The target is a ParD family antitoxin from a type II toxin-antitoxin system of Alphaproteobacteria. Its site is a largely hydrophobic stretch in the C-terminal half of the chain, formed by two helical segments and the loop between them.

Target sequence: MRGAMATNVHLTPELEAFARHCVEGGRYNNMSEVVRAGLRLLQSAEEQREAFTAMLHSVAEEAERNGAAILDDVLADMDAAIDAADR

Starting design, a 90-residue helical minibinder: SEMAEASRELKSVLRDIGDERARARRQYEGRLPPEDVRRVLAAFDTLIAAAAAILERSKTGTAERVQRLRDLVAENLEETLAFAERVARQ

The predicted pose of the binder on its target:
Amino acid sequence: MRGAMATNVHLTPELEAFARHCVEGGRYNNMSEVVRAGLRLLQSAEEQREAFTAMLHSVAEEAERNGAAILDDVLADMDAAIDAADR
Amino acid sequence: SEMAEASRELKSVLRDIGDERARARRQYEGRLPPEDVRRVLAAFDTLIAAAAAILERSKTGTAERVQRLRDLVAENLEETLAFAERVARQ
């Protein structure tokens, strides 16, 4: 897609300096790659926030469930995941 | 590992929700109308259920995604505490 060349953005001096530092560090080939990587992170964070908010609304009608019992199960599952990540 | 550390931090926040729920129950039970106590506890239960459901659906992920989920859960805990305060002052 060639549409990216038609988009103009202005970076603050601080963000521009940071992005140039990232390029000079060798991790990124150019400023556009830094911006794309930052936008991918932002997109992922916004998607996760939206999914969490949607889940809150989805489960609110079932607020009569016992959260204490659910929490114990969640903590046990997380212990297993942590152990797996440490292997 | 980064994943294990992020997971431990998320687990810590989830445990905090349980602790705050228990504290809210002790603080308000017998002092507020039973319906108001139920509304407060339901807010904590909703947060726990949402976090659990997201964890089940997000079976894989990066440490970054787990860390962001931890931040979202912590932010929503603060909102839940604020809600409980508002209910208590009605």
């Amino acid at each position: 897609m060639r549409g990216a060349m038609a988009t103009n953005v202005h970076l603050t001096p601080e963000l521009e300096a940071f992005a140039r530092h990232c390029v000079e560090g060798g991790r990124y080939n150019n400023m556009s790659e830094v911006v794309r990587a930052g936008l991918r992170l932002l997109q992922s964070a916004e998607e996760q926030r939206e999914a969490f908010t949607a889940m809150l609304h989805s489960v609110a009608e079932e607020a009569e469930r016992n959260g204490a019992a659910i929490l114990d199960d969640v903590l046990a599952d997380m212990d297993a995941a942590i152990d797996a990540a440490d292997r | 590992s980064e994943m294990a550390e992020a997971s431990r931090e998320l687990k810590s926040v989830l445990r905090d929700i349980g602790d705050e729920r228990a504290r809210a129950r002790r603080q308000y039970e017998g002092r507020l109308p039973p319906e108001d106590v139920r509304r407060v506890l339901a807010a904590f239960d909703t947060l726990i259920a949402a976090a659990a459901a997201i964890l089940e659906r997000s079976k894989t992920g990066t440490a970054e995604r787990v860390q962001r989920l931890r931040d979202l859960v912590a932010e929503n805990l603060e909102e839940t505490l604020a809600f409980a305060e508002r209910v208590a002052r009605q």

Every structure and every effect on binding described here is computed, not measured. Each trial mutates the current lead, the best design so far, and is compared with it. Mutations are always in the binder.

Trial 1 makes R57→D in helix 2 and R68→A in helix 3. The starting design has no reliable placement on the target, so neither arginine has assignable contacts. Predicted affinity falls. The variant cannot be placed either, leaving the role of the lost positive charges unclear.

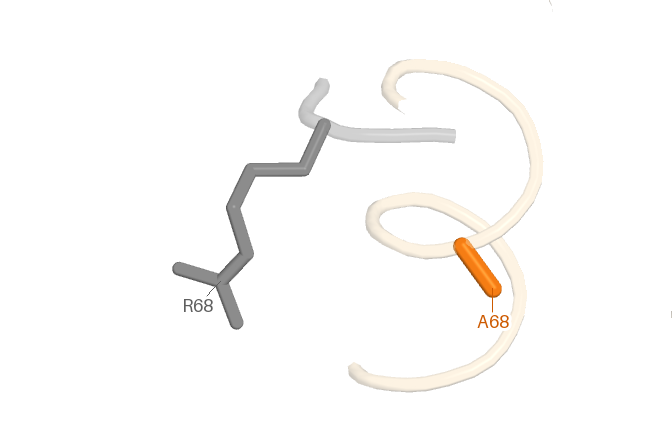
R68→A, with the old binder laid onto the new pose and no target residue near enough to draw; close-ups show old side chains in gray, new ones in orange and target residues in blue. Throughout, dashed lines are the polar contacts of just the one model drawn; a bond that most other predictions lack is treated as absent in the text.

Trial 2 combines G18→L in helix 1 with A42→Y, D45→L and A50→F in helix 2, all without known partners. The result is a poorer predicted binder. It has more hydrophobic surface, but still no defined way of sitting on the target.

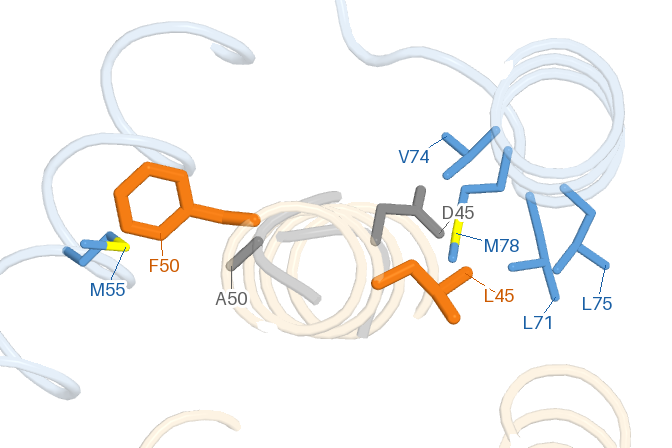
A50→F and D45→L near target M55, L71, V74, L75 and M78, with the old binder laid onto the new pose.

In trial 3, helix 2 receives D45→G and L55→T, and helix 3 receives R65→M and L72→T. The modelled interaction gets weaker. No dependable contacts explain this, although glycine and threonine generally support helices poorly.

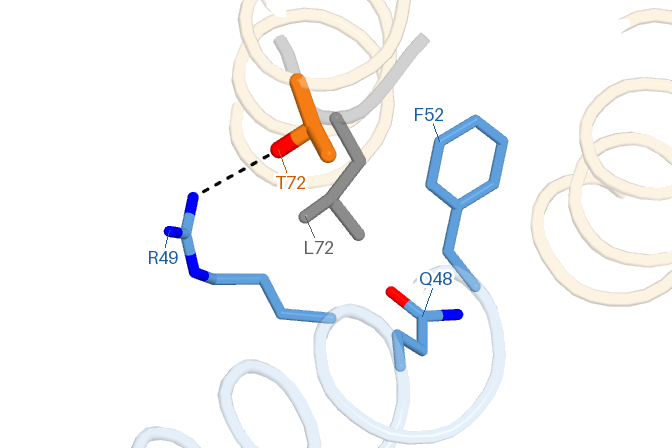
L72→T beside target Q48, R49 and F52.

Trial 4 replaces two charged residues with hydrophobic ones, R15→M in helix 1 and D45→W in helix 2. The pair is expected to reduce affinity, and the placement is too uncertain to show why.

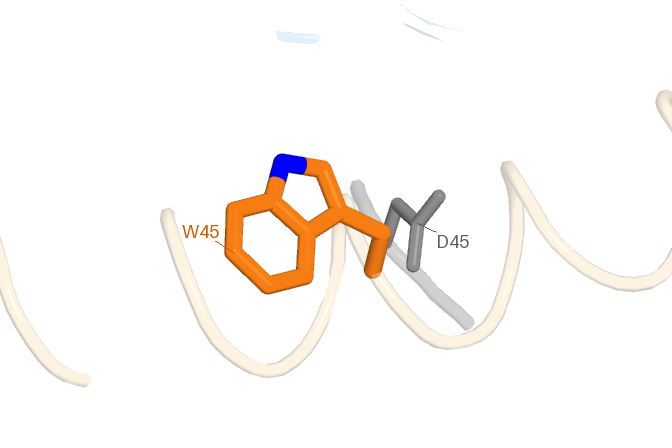
D45→W, with the old binder laid onto the new pose and no target residue within drawing range.

Trial 5 puts two leucines into helix 2, T46→L and A51→L. Predicted affinity falls, with no settled interface. Adding hydrophobic bulk seems insufficient in itself.

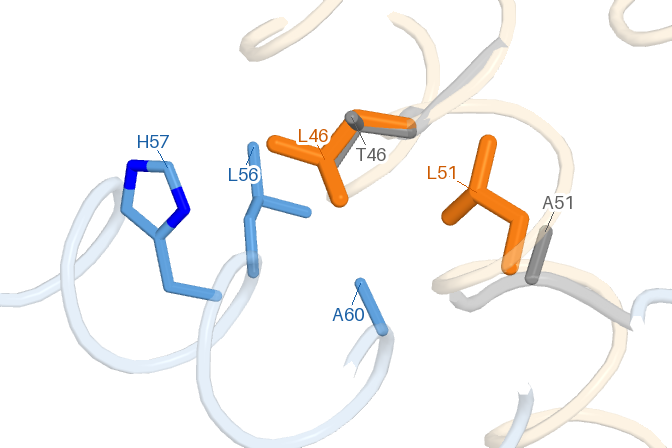
T46→L and A51→L near target L56, H57 and A60, with the old binder laid onto the new pose.

Trial 6 tests A53→V alone, in helix 2. Predicted affinity is essentially unchanged. The slightly larger side chain does not settle the binder on the target and is not kept.

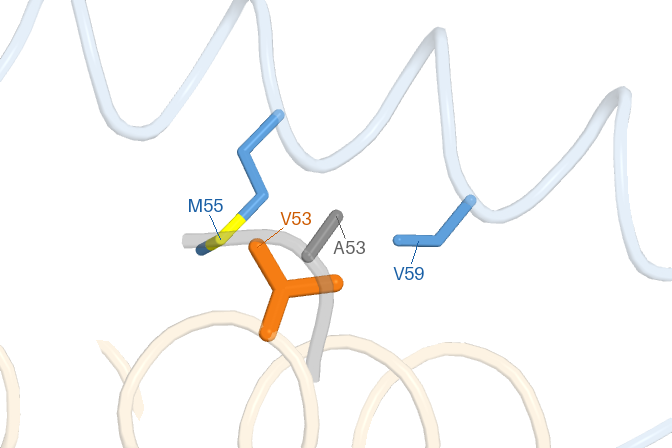
A53→V beside target M55 and V59.

Trial 7 removes a helix 2 side chain with T46→G. The modelled interaction holds about level, and the mutation is dropped. Without a defined interface, there may be little for it to disturb.

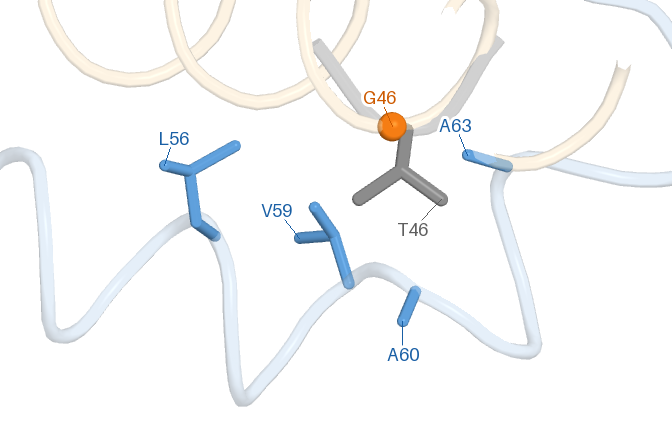
T46→G with target L56, V59, A60 and A63.

Trial 8 puts an aromatic ring at the same position, T46→Y, together with L72→T in helix 3. This gives a poorer predicted binder, with no trustworthy contacts to explain it. The starting design remains the current lead.

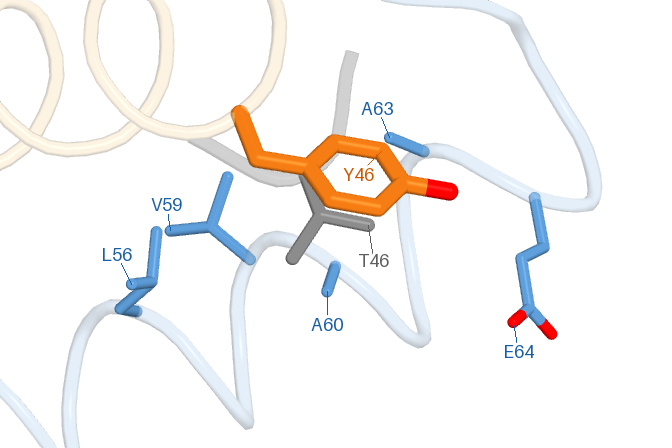
T46→Y with target L56, V59, A60, A63 and E64.

Trial 9 makes L14→P in helix 1, D45→L and A49→L in helix 2, and L69→P in helix 3. The set is expected to reduce affinity. The pose stays unresolved, but proline lacks the backbone NH needed for helical hydrogen bonding, so distorted helices are a plausible cause.

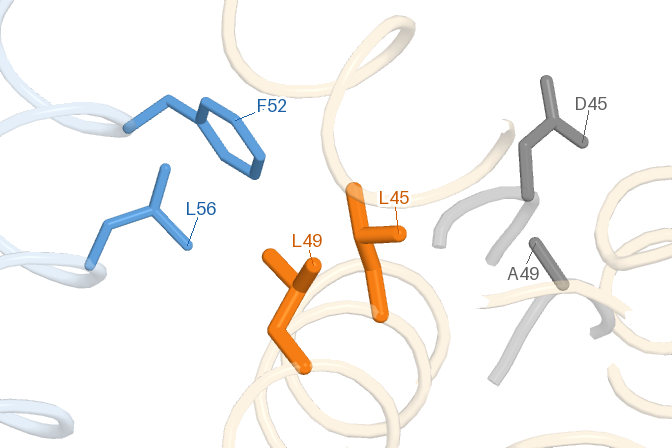
D45→L and A49→L near target F52 and L56, with the old binder laid onto the new pose.

Trial 10 makes S7→L in helix 1, replacing a small polar residue with no assignable partner. Predicted affinity rises sharply, and this variant becomes the current lead. The binder now takes a defined position, with L7 resting against target A81 and I82. Leucine favors helices and can cover these nonpolar side chains, so it probably supplies an anchor that serine cannot. Because the mutation comes alone, the gain can be assigned to it.

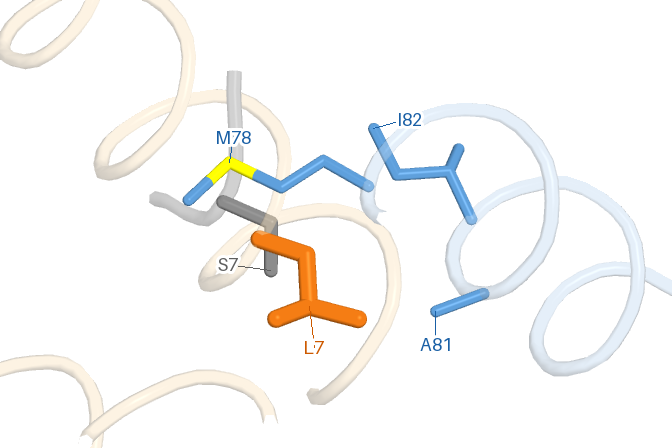
S7→L beside target M78, A81 and I82.

Trial 11 pairs A51→E with R68→F. In the current lead, A51 only grazes target M78, while R68 lies against target Q48 and hydrogen-bonds to it. Predicted affinity stays about the same, and neither mutation is kept. E51 still grazes M78, and F68 retains the packing on Q48 without the hydrogen bond, which suggests that this bond contributes little.

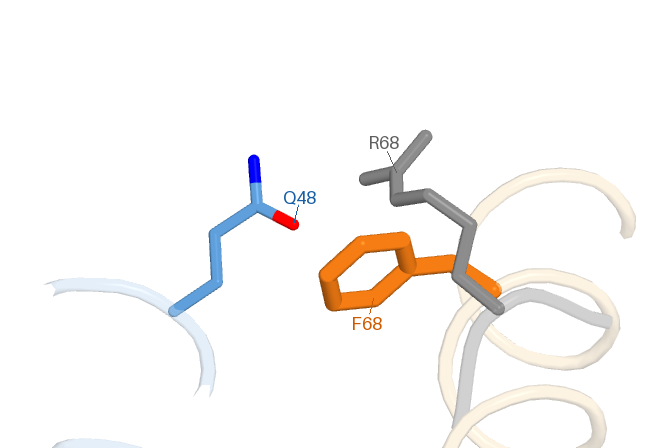
R68→F beside target Q48.

Trial 12 makes L7→F and V73→K. L7 contacts target A81 and I82, and V73, in helix 3, contacts target F52. The modelled interaction gets much weaker, and the defined pose is lost. Phenylalanine may fit badly where leucine sits, or lysine may put an unwelcome charge into a hydrophobic contact; the trial cannot separate these explanations.

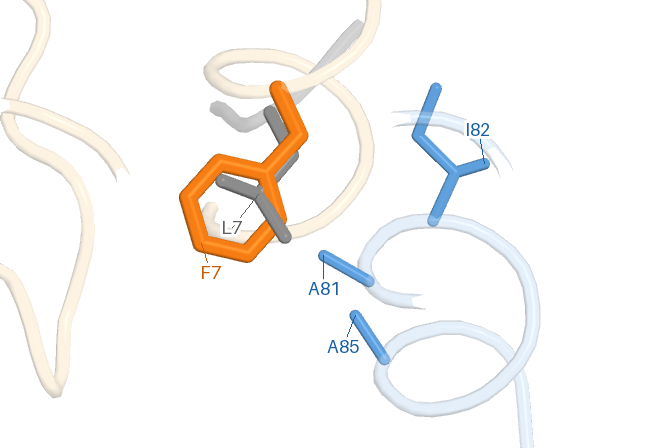
L7→F with target A81, I82 and A85.

Trial 13 shortens two neighbors in helix 2 through T46→S and L47→A. T46 sits against target L56, which L47 only brushes. Predicted affinity falls steeply, leaving no reliable placement. Serine lacks the methyl group that may help threonine cover L56, and losing L47 could loosen the binder's own core.

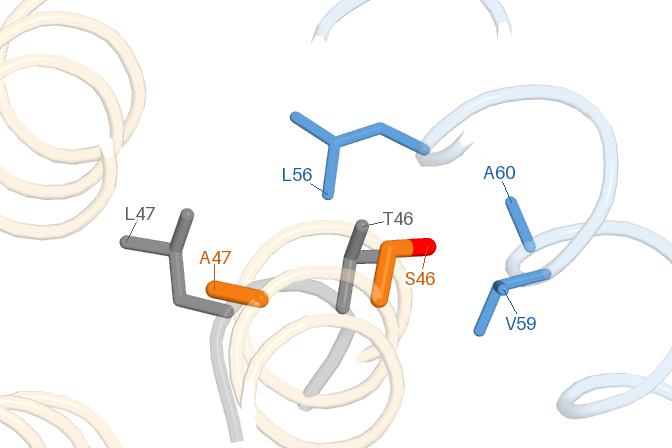
T46→S and L47→A with target L56, V59 and A60.

Trial 14 brings K11→D and I48→Q. K11, in helix 1, lies along target L75 and M78 and forms a salt bridge with D79; I48, in helix 2, meets target L71. The variant is a far poorer predicted binder and has no clear pose. Either mutation could be responsible: aspartate puts a short, negative side chain near the negative D79, and glutamine offers a polar amide to the hydrophobic L71.

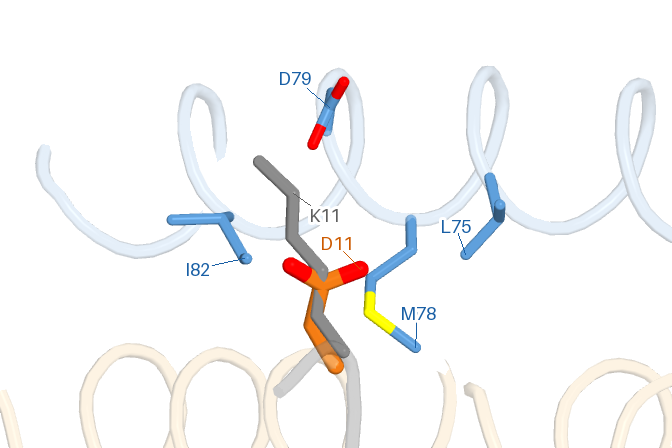
K11→D with target L75, M78, D79 and I82.

Trial 15 makes L7→E and K11→Y, changing the residues that face target A81 and I82, and target L75, M78 and D79, respectively. Together they are expected to reduce affinity greatly, and the placement becomes uncertain. Glutamate probably suits the nonpolar patch poorly, while tyrosine cannot reproduce lysine's salt bridge.

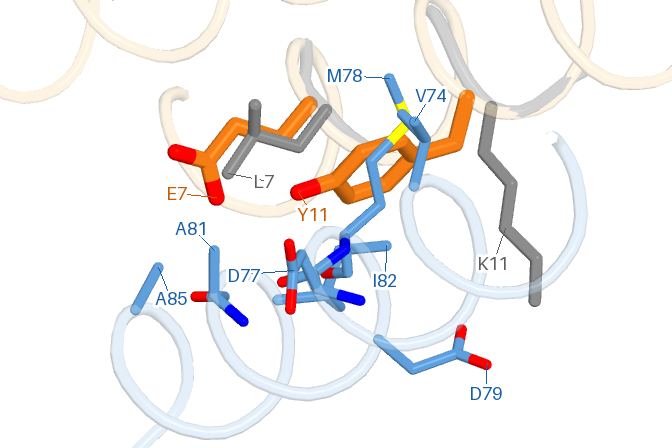
L7→E and K11→Y near target M78, D79, A81 and I82, with the variant laid onto the earlier design's pose.

Trial 16 makes A49→T and L55→P in helix 2. A49 touches target V59, and L55 touches target D77 and M78. The modelled interaction gets weaker. T49 keeps V59 and adds packing and a hydrogen bond to target A69, the bond going to its backbone; P55 keeps only M78. Binder S1, L7 and T46 gain contacts, but L14 leaves target L71 and L75, and A53 leaves target M55. Proline may distort the helix, costing hydrophobic packing that the new contacts do not repay.

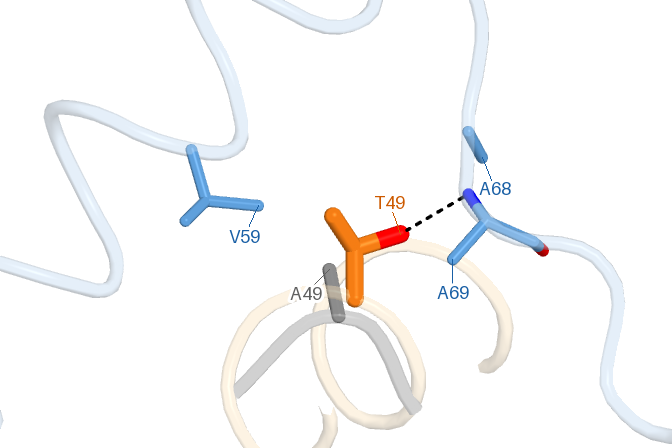
A49→T with target V59, A68 and A69.

Trial 17 makes R65→E and V73→L in helix 3. R65 has no persistent target contact, whereas V73 rests on target F52. Predicted affinity rises, and both mutations join L7 in the current lead. E65 has no steady partner, L73 stays on F52, and binder L69 now reaches that ring too, while binder I54 and R57 lose their packing against target M55. Better coverage of F52 is a likely reason, though the charge reversal may also contribute.

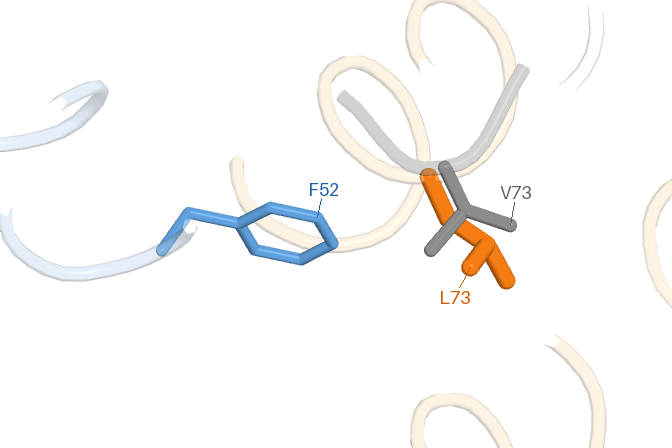
V73→L beside target F52.

Trial 18 combines A49→G, A53→V and R57→A in helix 2 with L69→Q in helix 3. A49 contacts target V59, A53 lightly touches target M55 and V59, R57 brushes M55, and L69 lies on target F52. The variant is a better predicted binder, and all four mutations are carried forward. V53 now packs against M55, G49 only skims target V59 and A69, A57 has no steady contact, and Q69 remains on F52. Binder T46 also gains V59, and binder A50 gains M55. Helix 2 may be seating more closely, but no single mutation earns the credit: A53→V alone makes little difference in the starting design.

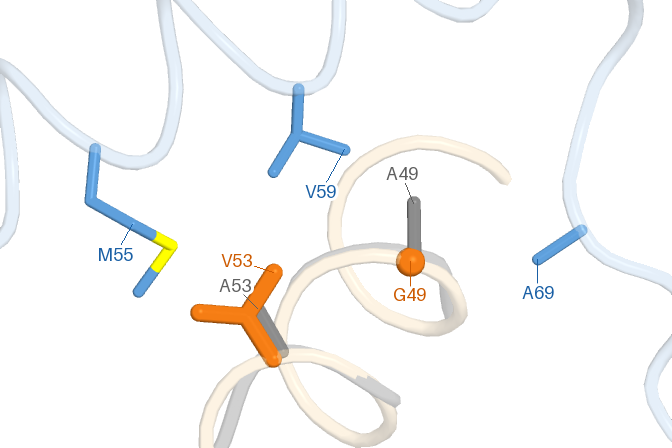
A53→V and A49→G with target M55, V59 and A69.

The best design overall is that of trial 18, carrying S7→L, A49→G, A53→V, R57→A, R65→E, L69→Q and V73→L. It is a far better predicted binder than the start, with a confidently modelled interface.

Final sequence: SEMAEALRELKSVLRDIGDERARARRQYEGRLPPEDVRRVLAAFDTLIGAAAVILEASKTGTAEEVQRQRDLLAENLEETLAFAERVARQ

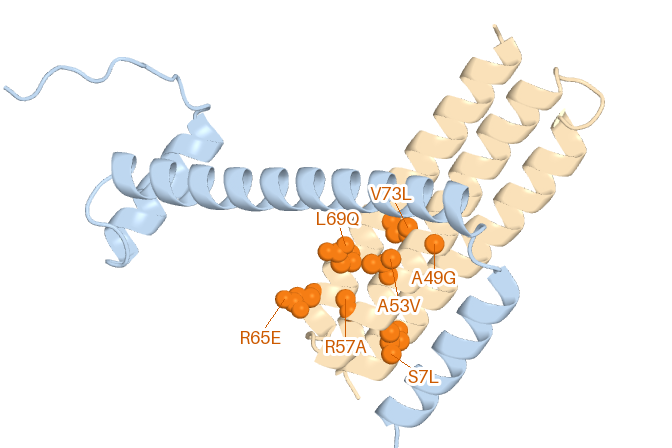
The whole final complex, with the target in pale blue, the binder in pale orange and side chains that differ from the start as orange spheres.

The predictions favor a binder that covers both hydrophobic helical segments of the site. The clearest preference is for leucine at binder position 7, against target A81 and I82. Along the same helix, L10 and L14 together cover target L71, V74, L75 and M78, while the long, positive K11 and R8 combine packing with salt bridges to target D79 and D86, respectively.

In helix 2, the favored arrangement has T46 on target L56 and V59, the aliphatic I48 on target A69 and L71, L55 on target D77 and M78, and the compact, nonpolar A50 and V53 on target M55, with a very small residue at position 49. In helix 3, leucines at 72 and 73 join Q69 and N76 around target F52. These preferences are less certain, since they rest on grouped mutations or on modelled contacts alone.

With the same caution, the predictions argue against charge at binder positions 7 and 73, loss of the lysine at 11, a polar residue at 48, trimming 46 and 47 together, prolines within helices, and hydrophobic bulk added without a matching patch on the target.